# Antibody variants against a phosphopantetheine-binding protein

The antibody Fv covers a largely helical face of a phosphopantetheine-binding protein from Actinomycetes. Aromatic and aliphatic side chains fill the middle of this surface, with charged residues and loops around its edges. Every structure and binding effect described here is computed, not measured.

Target sequence: MALEQDDQLRALWREVLGPDADPAAGFINSGGDSFKAVLLATRVFETTGRDLDYLDVLEADGLDALRALVARTAPRG

Starting heavy and light chains: VH: QVQLVQSGGGLVKPGGSLRLSCAASGFTFSSYGMSWIRQAPGKGLEWVSDISNDGSFIEYADFVKGRLTISRDNVKNSMYLHMNSLRVEDTAVYYCARHGLGDEVWGQGTLVTVSA VL: EIVMTQSPGTLSLSPGETATLSCRASQMVRRGYLAWYQQRRGQAPRLLIYGASRRATDTPDRFRGSGSGTDFILTISRLEPEDFAVYYCQYFRLGESTFGQGTKLEIK

Here is the predicted structure of the unmutated complex.
């Protein structure tokens, strides 16, 4: 997993959840909902080619969990 | 006790306007994304619009974009569908729904009839 | 853009039998975005299955969702009288939330 990709994921987390979102807090606890989880999964796919399941995004316990999801999800295409 | 109660439907002429209301009770409304779904008489379900829990994200189906506007008021625990430039093909029962992880709540439906 | 096609259009069965309802997507979709709804006559729709195979709250275990890719199945074992209703599959994504046209499960 490239360091540049890690920076991109942090930016996407804040884009969807807000500039003040705590990366250590879970997605739901940061104000996420189902639609925001779909949005984040879509942005991650556009950026990395990794087509995440929004249910896994919704249940993510923080930015590190999102990074782990991306790392273990094979690229599509 | 979780409940969505709808109002605001009725009969309107083509080109007319209506505002549908969806009032929530029994849960923390501001924590949940909401949707409008419609169903023409004798037809299937058709997605209309989504709004995120804080209103920061909104999407519309292509066929209603520019004519229908979703909004929410988290102080009054209500969601609205503002309908303008109505067409006969907009005749349907309109449902509001709260999304959750495996736990959805639907309103009772509101009939909108667009007829000359 | 994504079309969900359900088959059959109508399925006539008796209580106690097993129903198999099909939903086909026009292109590959992720299982997490696939849901099934039940609509009894005169009622609002009710979520039955989400994530292709996860039962929603209060969904009896005789309802099973399966499938992946483009082909998804709802299986209803030991049909009860209240199961005779219309069933919709749904794929939801940004700006592309789409229901199938429905399968009517009617009593023979």
């Amino acid at each position: 997993m490239a360091l540049e990709q890690d920076d991109q994921l942090r930016a996407l987390w804040r884009e969807v959840l807000g500039p003040d979102a705590d990366p250590a807090a879970g997605f739901i606890n940061s104000g996420g909902d189902s639609f925001k989880a779909v949005l984040l999964a879509t942005r991650v796919f556009e950026t990395t080619g990794r087509d995440l399941d929004y249910l896994d995004v919704l249940e993510a316990d923080g930015l590190d969990a999102l990074r782990a999801l991306v790392a273990r999800t094979a690229p599509r295409g | 006790q979780v409940q969505l109660v709808q109002s605001g439907g009725g009969l309107v002429k083509p080109g007319g306007s209506l505002r549908l209301s969806c009032a929530a009770s029994g849960f923390t409304f501001s924590s949940y994304g909401m949707s409008w779904i419609r169903q023409a008489p004798g037809k299937g379900l058709e997605w209309v619009s989504d709004i995120s829990n804080d209103g920061s994200f909104i999407e519309y189906a292509d066929f209603v974009k520019g004519r229908l506007t979703i909004s929410r008021d988290n102080v009054k625990n209500s969601m609205y569908l503002h309908m303008n430039s109505l067409r006969v093909e907009d005749t349907a029962v309109y449902y509001c729904a709260r999304h959750g992880l495996g736990d959805e709540v639907w309103g009772q439906g509101t009939l909108v009839t667009v007829s000359a | 853009e994504i079309v969900m096609t359900q088959s059959p259009g109508t399925l006539s069965l008796s209580p106690g039998e097993t129903a198999t309802l099909s939903c086909r997507a026009s292109q590959m979709v992720r299982r997490g975005y696939l849901a099934w709804y039940q609509q009894r006559r005169g009622q609002a729709p009710r979520l039955l299955i989400y994530g292709a195979s996860r039962r929603a709250t209060d969904t009896p275990d005789r309802f099973r969702g399966s499938g992946s890719g483009t082909d998804f199945i709802l299986t209803i074992s030991r049909l009860e009288p209240e199961d005779f209703a219309v069933y919709y599959c749904q794929y939801f994504r940004l700006g592309e939330s789409t229901f199938g046209q429905g399968t009517k499960l009617e009593i023979k």

Residues are numbered sequentially along each chain, without an antibody numbering scheme. At the start, the heavy chain mainly meets the target from G31 to L39, while the light chain covers target V38 to T42 and D51 to L55.

## 1. Light-chain V29I and R30G

Both swaps lie in CDR-L1. Light-chain V29 has no stable contact with the target, while R30 lies against target D51 and hydrogen-bonds to its backbone. The variant is predicted to bind more tightly and becomes the best design so far.

Both new residues only graze target R76, and light-chain L94 gains contact with target F35. Removing a positive charge near R76 may help, but neither swap can be credited alone.

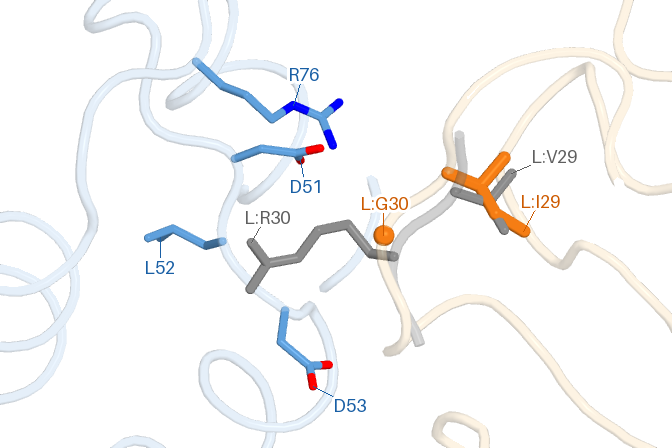
Light-chain V29I and R30G near target D51 and R76, with old side chains gray, new ones orange and target residues blue. Here and below, any dashes link polar atoms that lie close in one sampled model; some don't hold up in repeat predictions, and the text doesn't count them.

## 2. Light-chain G51I

Light-chain G51, in CDR-L2, makes only glancing contact with target L55. With isoleucine here, predicted binding is weaker, and the glycine stays.

The isoleucine does settle against L55, so the contacts do not explain the loss. The loop may need the backbone freedom of glycine.

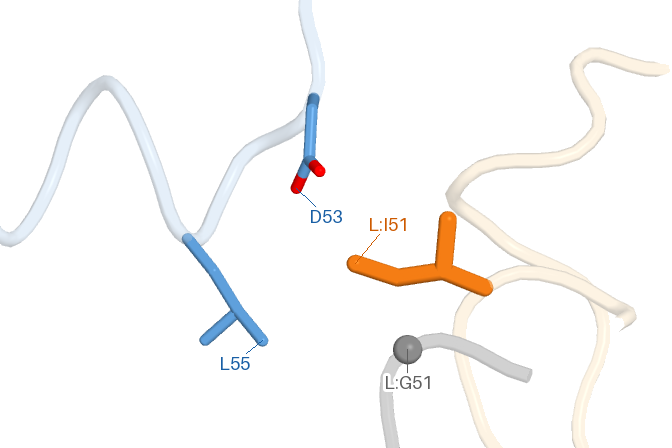
Light-chain G51I beside target D53 and L55.

## 3. Light-chain L94V

Light-chain L94, in CDR-L3, rests on the hydrophobic patch of target F35, V38 and L39. The valine variant is predicted to bind more tightly, and the swap is carried forward.

Valine reaches the same patch. Elsewhere, heavy-chain F57 gains target E15 and heavy-chain L101 gains target Y54, while contacts around target D33 and K36 rearrange. The shorter side chain may let the Fv seat more comfortably.

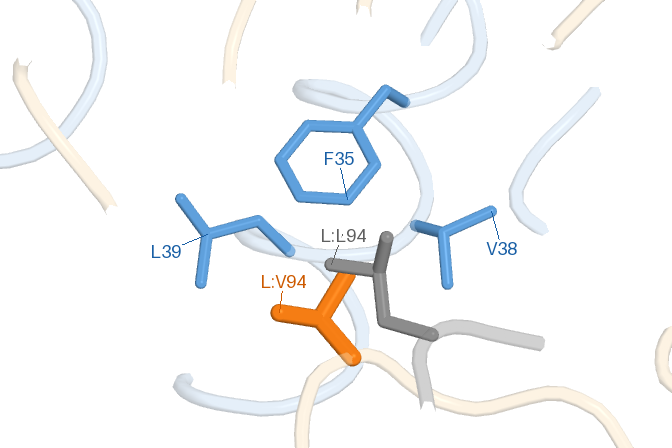
Light-chain L94V with target F35, V38 and L39.

## 4. Light-chain Y33L

Light-chain Y33, in CDR-L1, lies against target V38 and Y54 and hydrogen-bonds to the backbone of target L52 and Y54. The leucine variant is predicted to bind far more weakly and is dropped.

Leucine only brushes target D51 and Y54. With neither a ring nor a hydroxyl, it probably cannot replace tyrosine's combination of packing and hydrogen bonding.

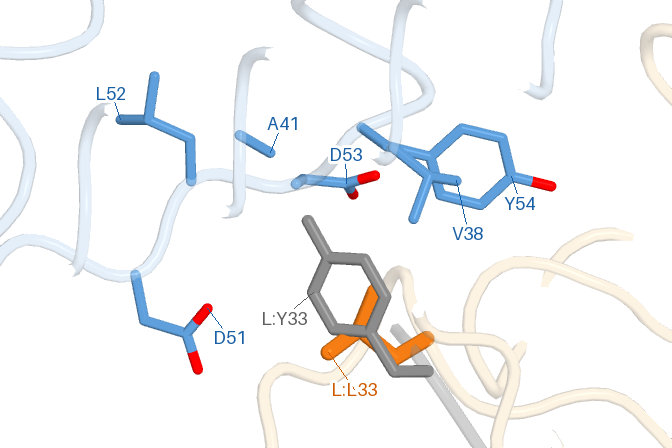
Light-chain Y33L among target V38, L52 and Y54.

## 5. Heavy-chain F57R

Heavy-chain F57, in CDR-H2, contacts target E15, V16 and L39. Arginine weakens predicted binding, so phenylalanine remains.

The arginine hydrogen-bonds to the backbone of E15 and lies along target F35 and L39, but leaves V16. A salt bridge also appears between light-chain R54 and target D53. These gains apparently do not make up for losing a ring on a mostly nonpolar patch.

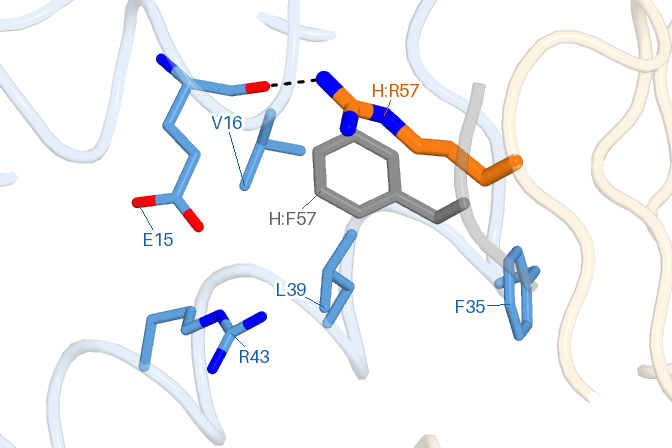
Heavy-chain F57R near target E15, V16, F35 and L39.

## 6. Light-chain V94P

Light-chain V94 sits against target F35, V38 and L39. The proline variant is predicted to bind more weakly than the best design so far and is set aside.

Proline keeps F35 and V38 but loses L39. Its ring also constrains the backbone, so small size alone seems insufficient here.

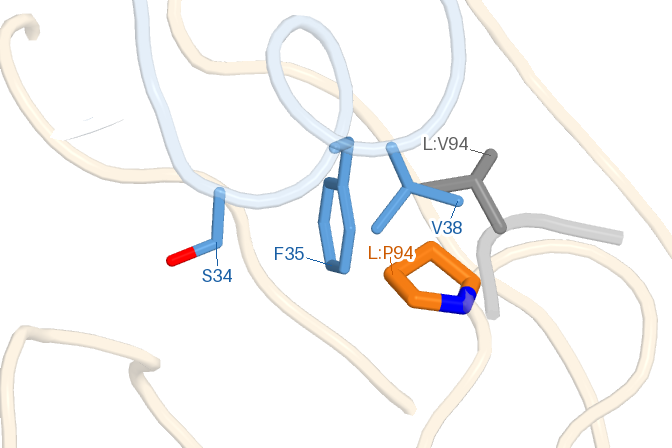
Light-chain V94P near target F35 and V38, with the old binder laid onto the new pose.

## 7. Heavy-chain H99V and light-chain R93G

Heavy-chain H99, in CDR-H3, contacts target F35. Light-chain R93, in CDR-L3, rests on and hydrogen-bonds to target T42 and forms a salt bridge with target D51, though it lies near the like charge of target R76. Together the swaps weaken predicted binding, and neither is kept.

The valine still meets F35, whereas the glycine merely skims target V38. Losing the arginine's polar contacts is a plausible cause, but the swaps are not tested separately.

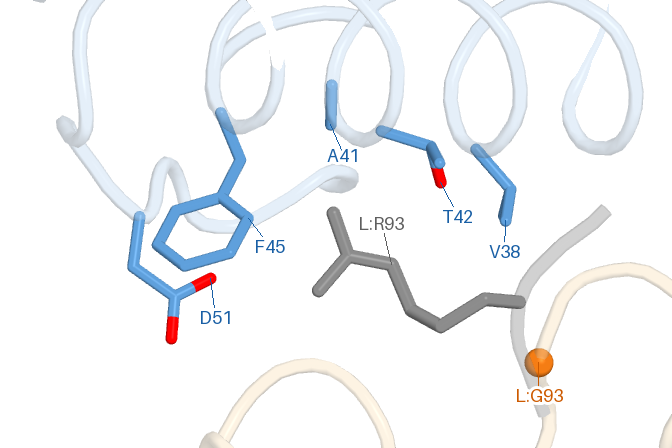
Light-chain R93G near target V38, T42 and D51.

## 8. Light-chain V94I

This swap adds a carbon to light-chain V94, which contacts target F35, V38 and L39. The variant is predicted to bind more weakly, leaving valine in place.

Isoleucine touches the same residues, so the contacts offer no explanation. Since leucine also trails valine, the site may have little spare room.

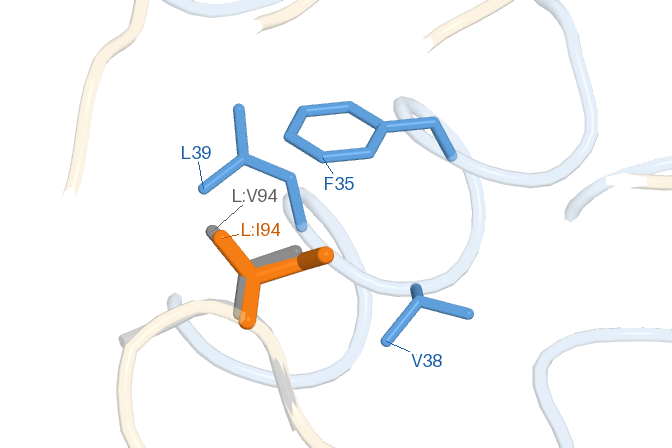
Light-chain V94I against target F35, V38 and L39.

## 9. Heavy-chain G33P

Heavy-chain G33, in CDR-H1, hydrogen-bonds through its backbone to target D33. Proline brings tighter predicted binding, making this variant the best design so far.

That hydrogen bond disappears, but the proline ring rests against target D33 and F35, and the backbone of heavy-chain N53 now bonds to D33. Heavy-chain F57 gains contact with F35 as heavy-chain H99 loses it. Proline probably fills space that glycine leaves empty, and may also stiffen the loop.

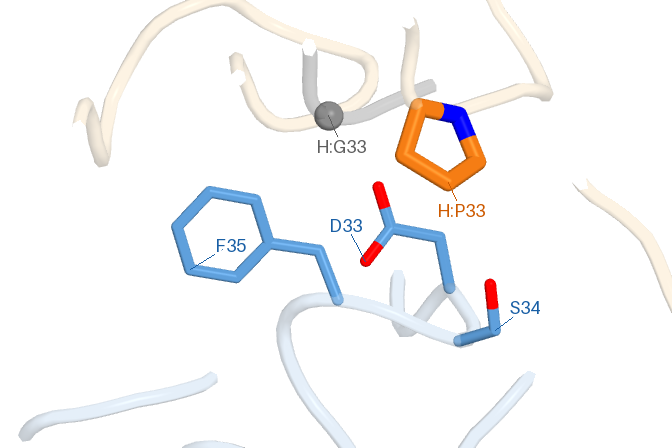
Heavy-chain G33P beside target D33, S34 and F35.

## 10. Heavy-chain N53D

Heavy-chain N53, in CDR-H2, hydrogen-bonds to target K36 and to the backbone of target G31. It also lies against target D33 and bonds to it through its own backbone. Predicted binding is far weaker with aspartate, and the swap is discarded.

Aspartate forms a salt bridge with K36, but loses the G31 bond and brings a negative charge close to D33. The site appears to suit a neutral amide, which can both donate and accept hydrogen bonds.

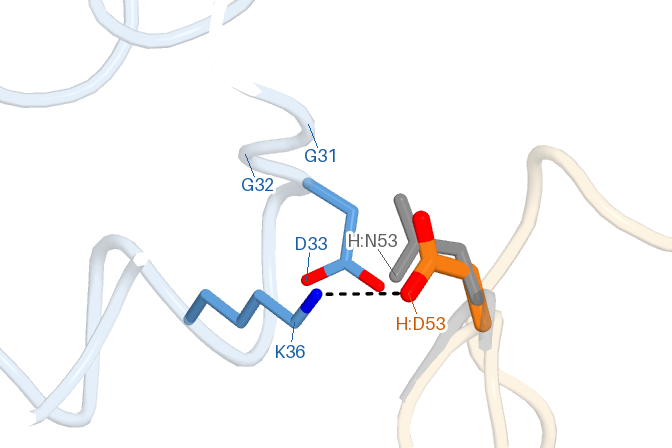
Heavy-chain N53D among target G31, D33 and K36.

## 11. Heavy-chain N53K and F57Y

Heavy-chain N53 links target G31, D33 and K36, while heavy-chain F57 now covers target V16, F35, K36 and L39. This variant is predicted to bind more weakly, so both original residues stay.

The lysine lies along G31 and D33 and hydrogen-bonds to the backbone of target G32, but makes no bond to K36. The tyrosine retains only F35 and L39. Either change could be responsible.

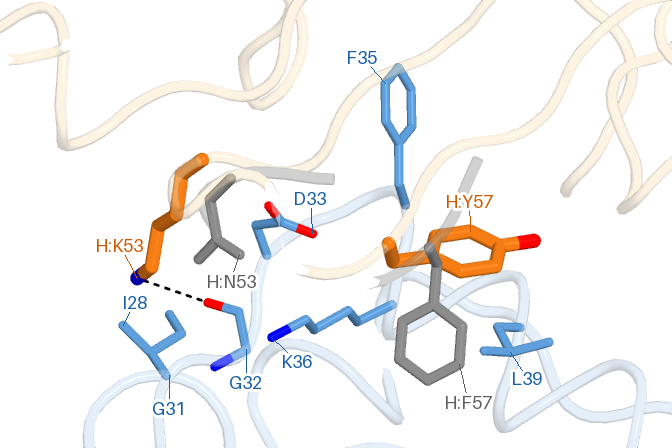
Heavy-chain N53K and F57Y near target G31, D33, F35, K36 and L39.

## 12. Heavy-chain N53D and light-chain F92A

The swap at heavy-chain N53, which bonds to target G31, D33 and K36, is paired with one at light-chain F92, a CDR-L3 residue lying against target V38 and Y54. Predicted binding falls sharply, and the pair is dropped.

The aspartate again pairs with K36 while sitting near the like charge of D33, and heavy-chain D54 loses its own salt bridge to K36. The alanine hardly reaches V38. Because N53D alone causes a large predicted loss, the cost of F92A is unclear.

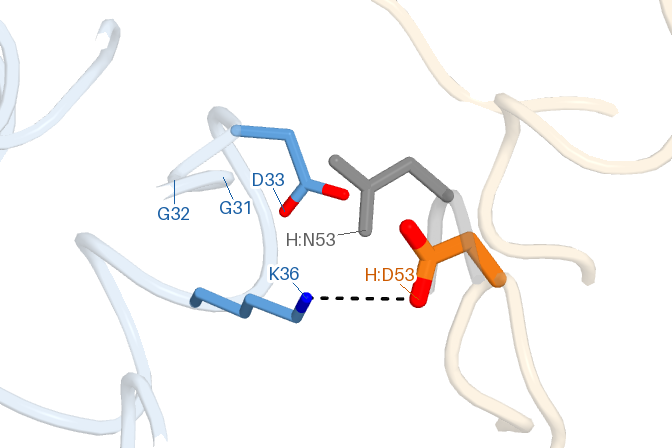
Heavy-chain N53D near target G31, G32, D33 and K36.

## 13. Heavy-chain I51L and N53F

Heavy-chain I51, in CDR-H2, only grazes target F35, while N53 makes its hydrogen bonds to target G31, D33 and K36. The variant is predicted to bind far more weakly and is not carried forward.

Leucine stays as peripheral as isoleucine. Phenylalanine lies against G31, D33 and K36, but only its backbone bond to D33 survives, and heavy-chain F57 loses target V16 and K36. A bulky ring in this polar site is the likelier cause, although I51L may contribute.

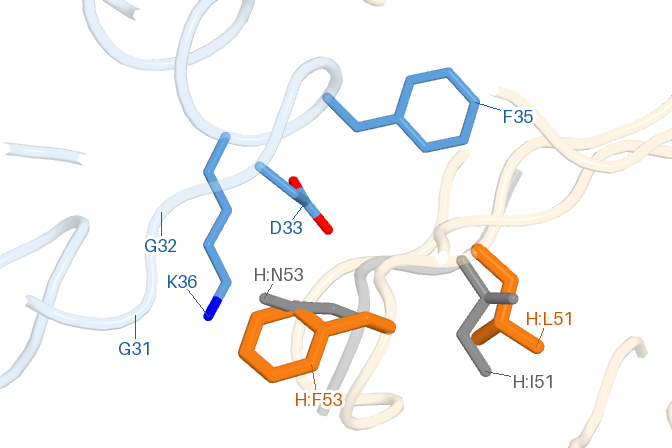
Heavy-chain I51L and N53F near target G31, D33, F35 and K36.

## 14. Light-chain Y33L with heavy-chain P33 present

Light-chain Y33 still contacts target V38 and Y54 and bonds to the backbone of target L52 and Y54. Leucine again gives much weaker predicted binding, and tyrosine is retained.

Only a faint contact with Y54 remains, and light-chain R93 loses its hydrogen bond to target T42. The repeated result suggests that this tyrosine anchors the light chain.

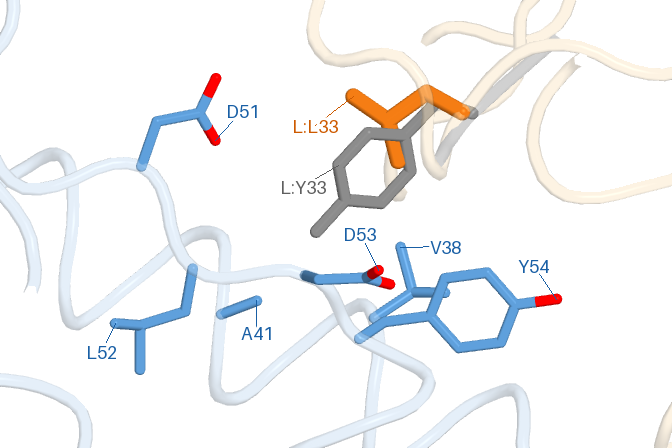
Light-chain Y33L near target V38, D51, L52 and Y54.

## 15. Light-chain G32I

Light-chain G32, in CDR-L1, lightly touches target D53 and Y54. The isoleucine variant is predicted to bind more weakly, so the best design so far stands.

Isoleucine makes fuller contact with target D53, Y54 and L55, but light-chain Y33 loses its bond to the Y54 backbone, and heavy-chain E59 leaves target F35. The added bulk may nudge the neighboring tyrosine out of position.

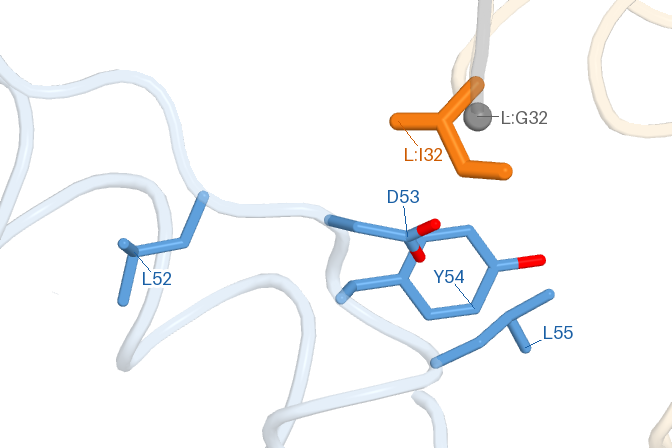
Light-chain G32I beside target D53, Y54 and L55.

## The best design

Variant 9 is the best overall, combining light-chain V29I, R30G and L94V with heavy-chain G33P. It is predicted to bind far more tightly than the starting design, and its interface is modelled with confidence.

Final sequences: VH: QVQLVQSGGGLVKPGGSLRLSCAASGFTFSSYPMSWIRQAPGKGLEWVSDISNDGSFIEYADFVKGRLTISRDNVKNSMYLHMNSLRVEDTAVYYCARHGLGDEVWGQGTLVTVSA VL: EIVMTQSPGTLSLSPGETATLSCRASQMIGRGYLAWYQQRRGQAPRLLIYGASRRATDTPDRFRGSGSGTDFILTISRLEPEDFAVYYCQYFRVGESTFGQGTKLEIK

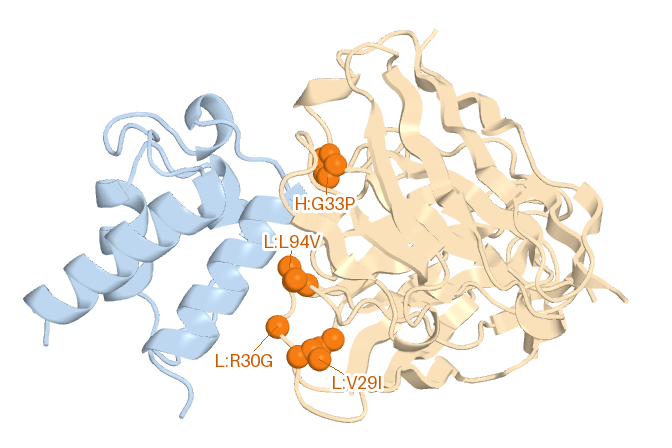
The whole final complex, with the target pale blue, the binder pale orange and side chains that differ from the start as orange spheres.

## What the predictions favor

The predictions favor close-fitting nonpolar side chains over target F35, V38 and L39: valine at light-chain 94, phenylalanine at heavy-chain 57 and proline at heavy-chain 33. At the polar edges, they favor tyrosine at light-chain 33, reaching the backbone of target L52 and Y54, and asparagine at heavy-chain 53, linking target G31, D33 and K36. Light-chain F92 and R93 and heavy-chain D54 also carry the modelled interface, though none is tested alone.

They disfavor aspartate at heavy-chain 53, arginine at heavy-chain 57, leucine at light-chain 33, and longer side chains or proline at light-chain 94. Light-chain 32 and 51 fare better as glycine than as isoleucine. On this surface, an added contact or salt bridge is not enough to improve predicted binding, and it is safer to preserve the existing fit and hydrogen bonds.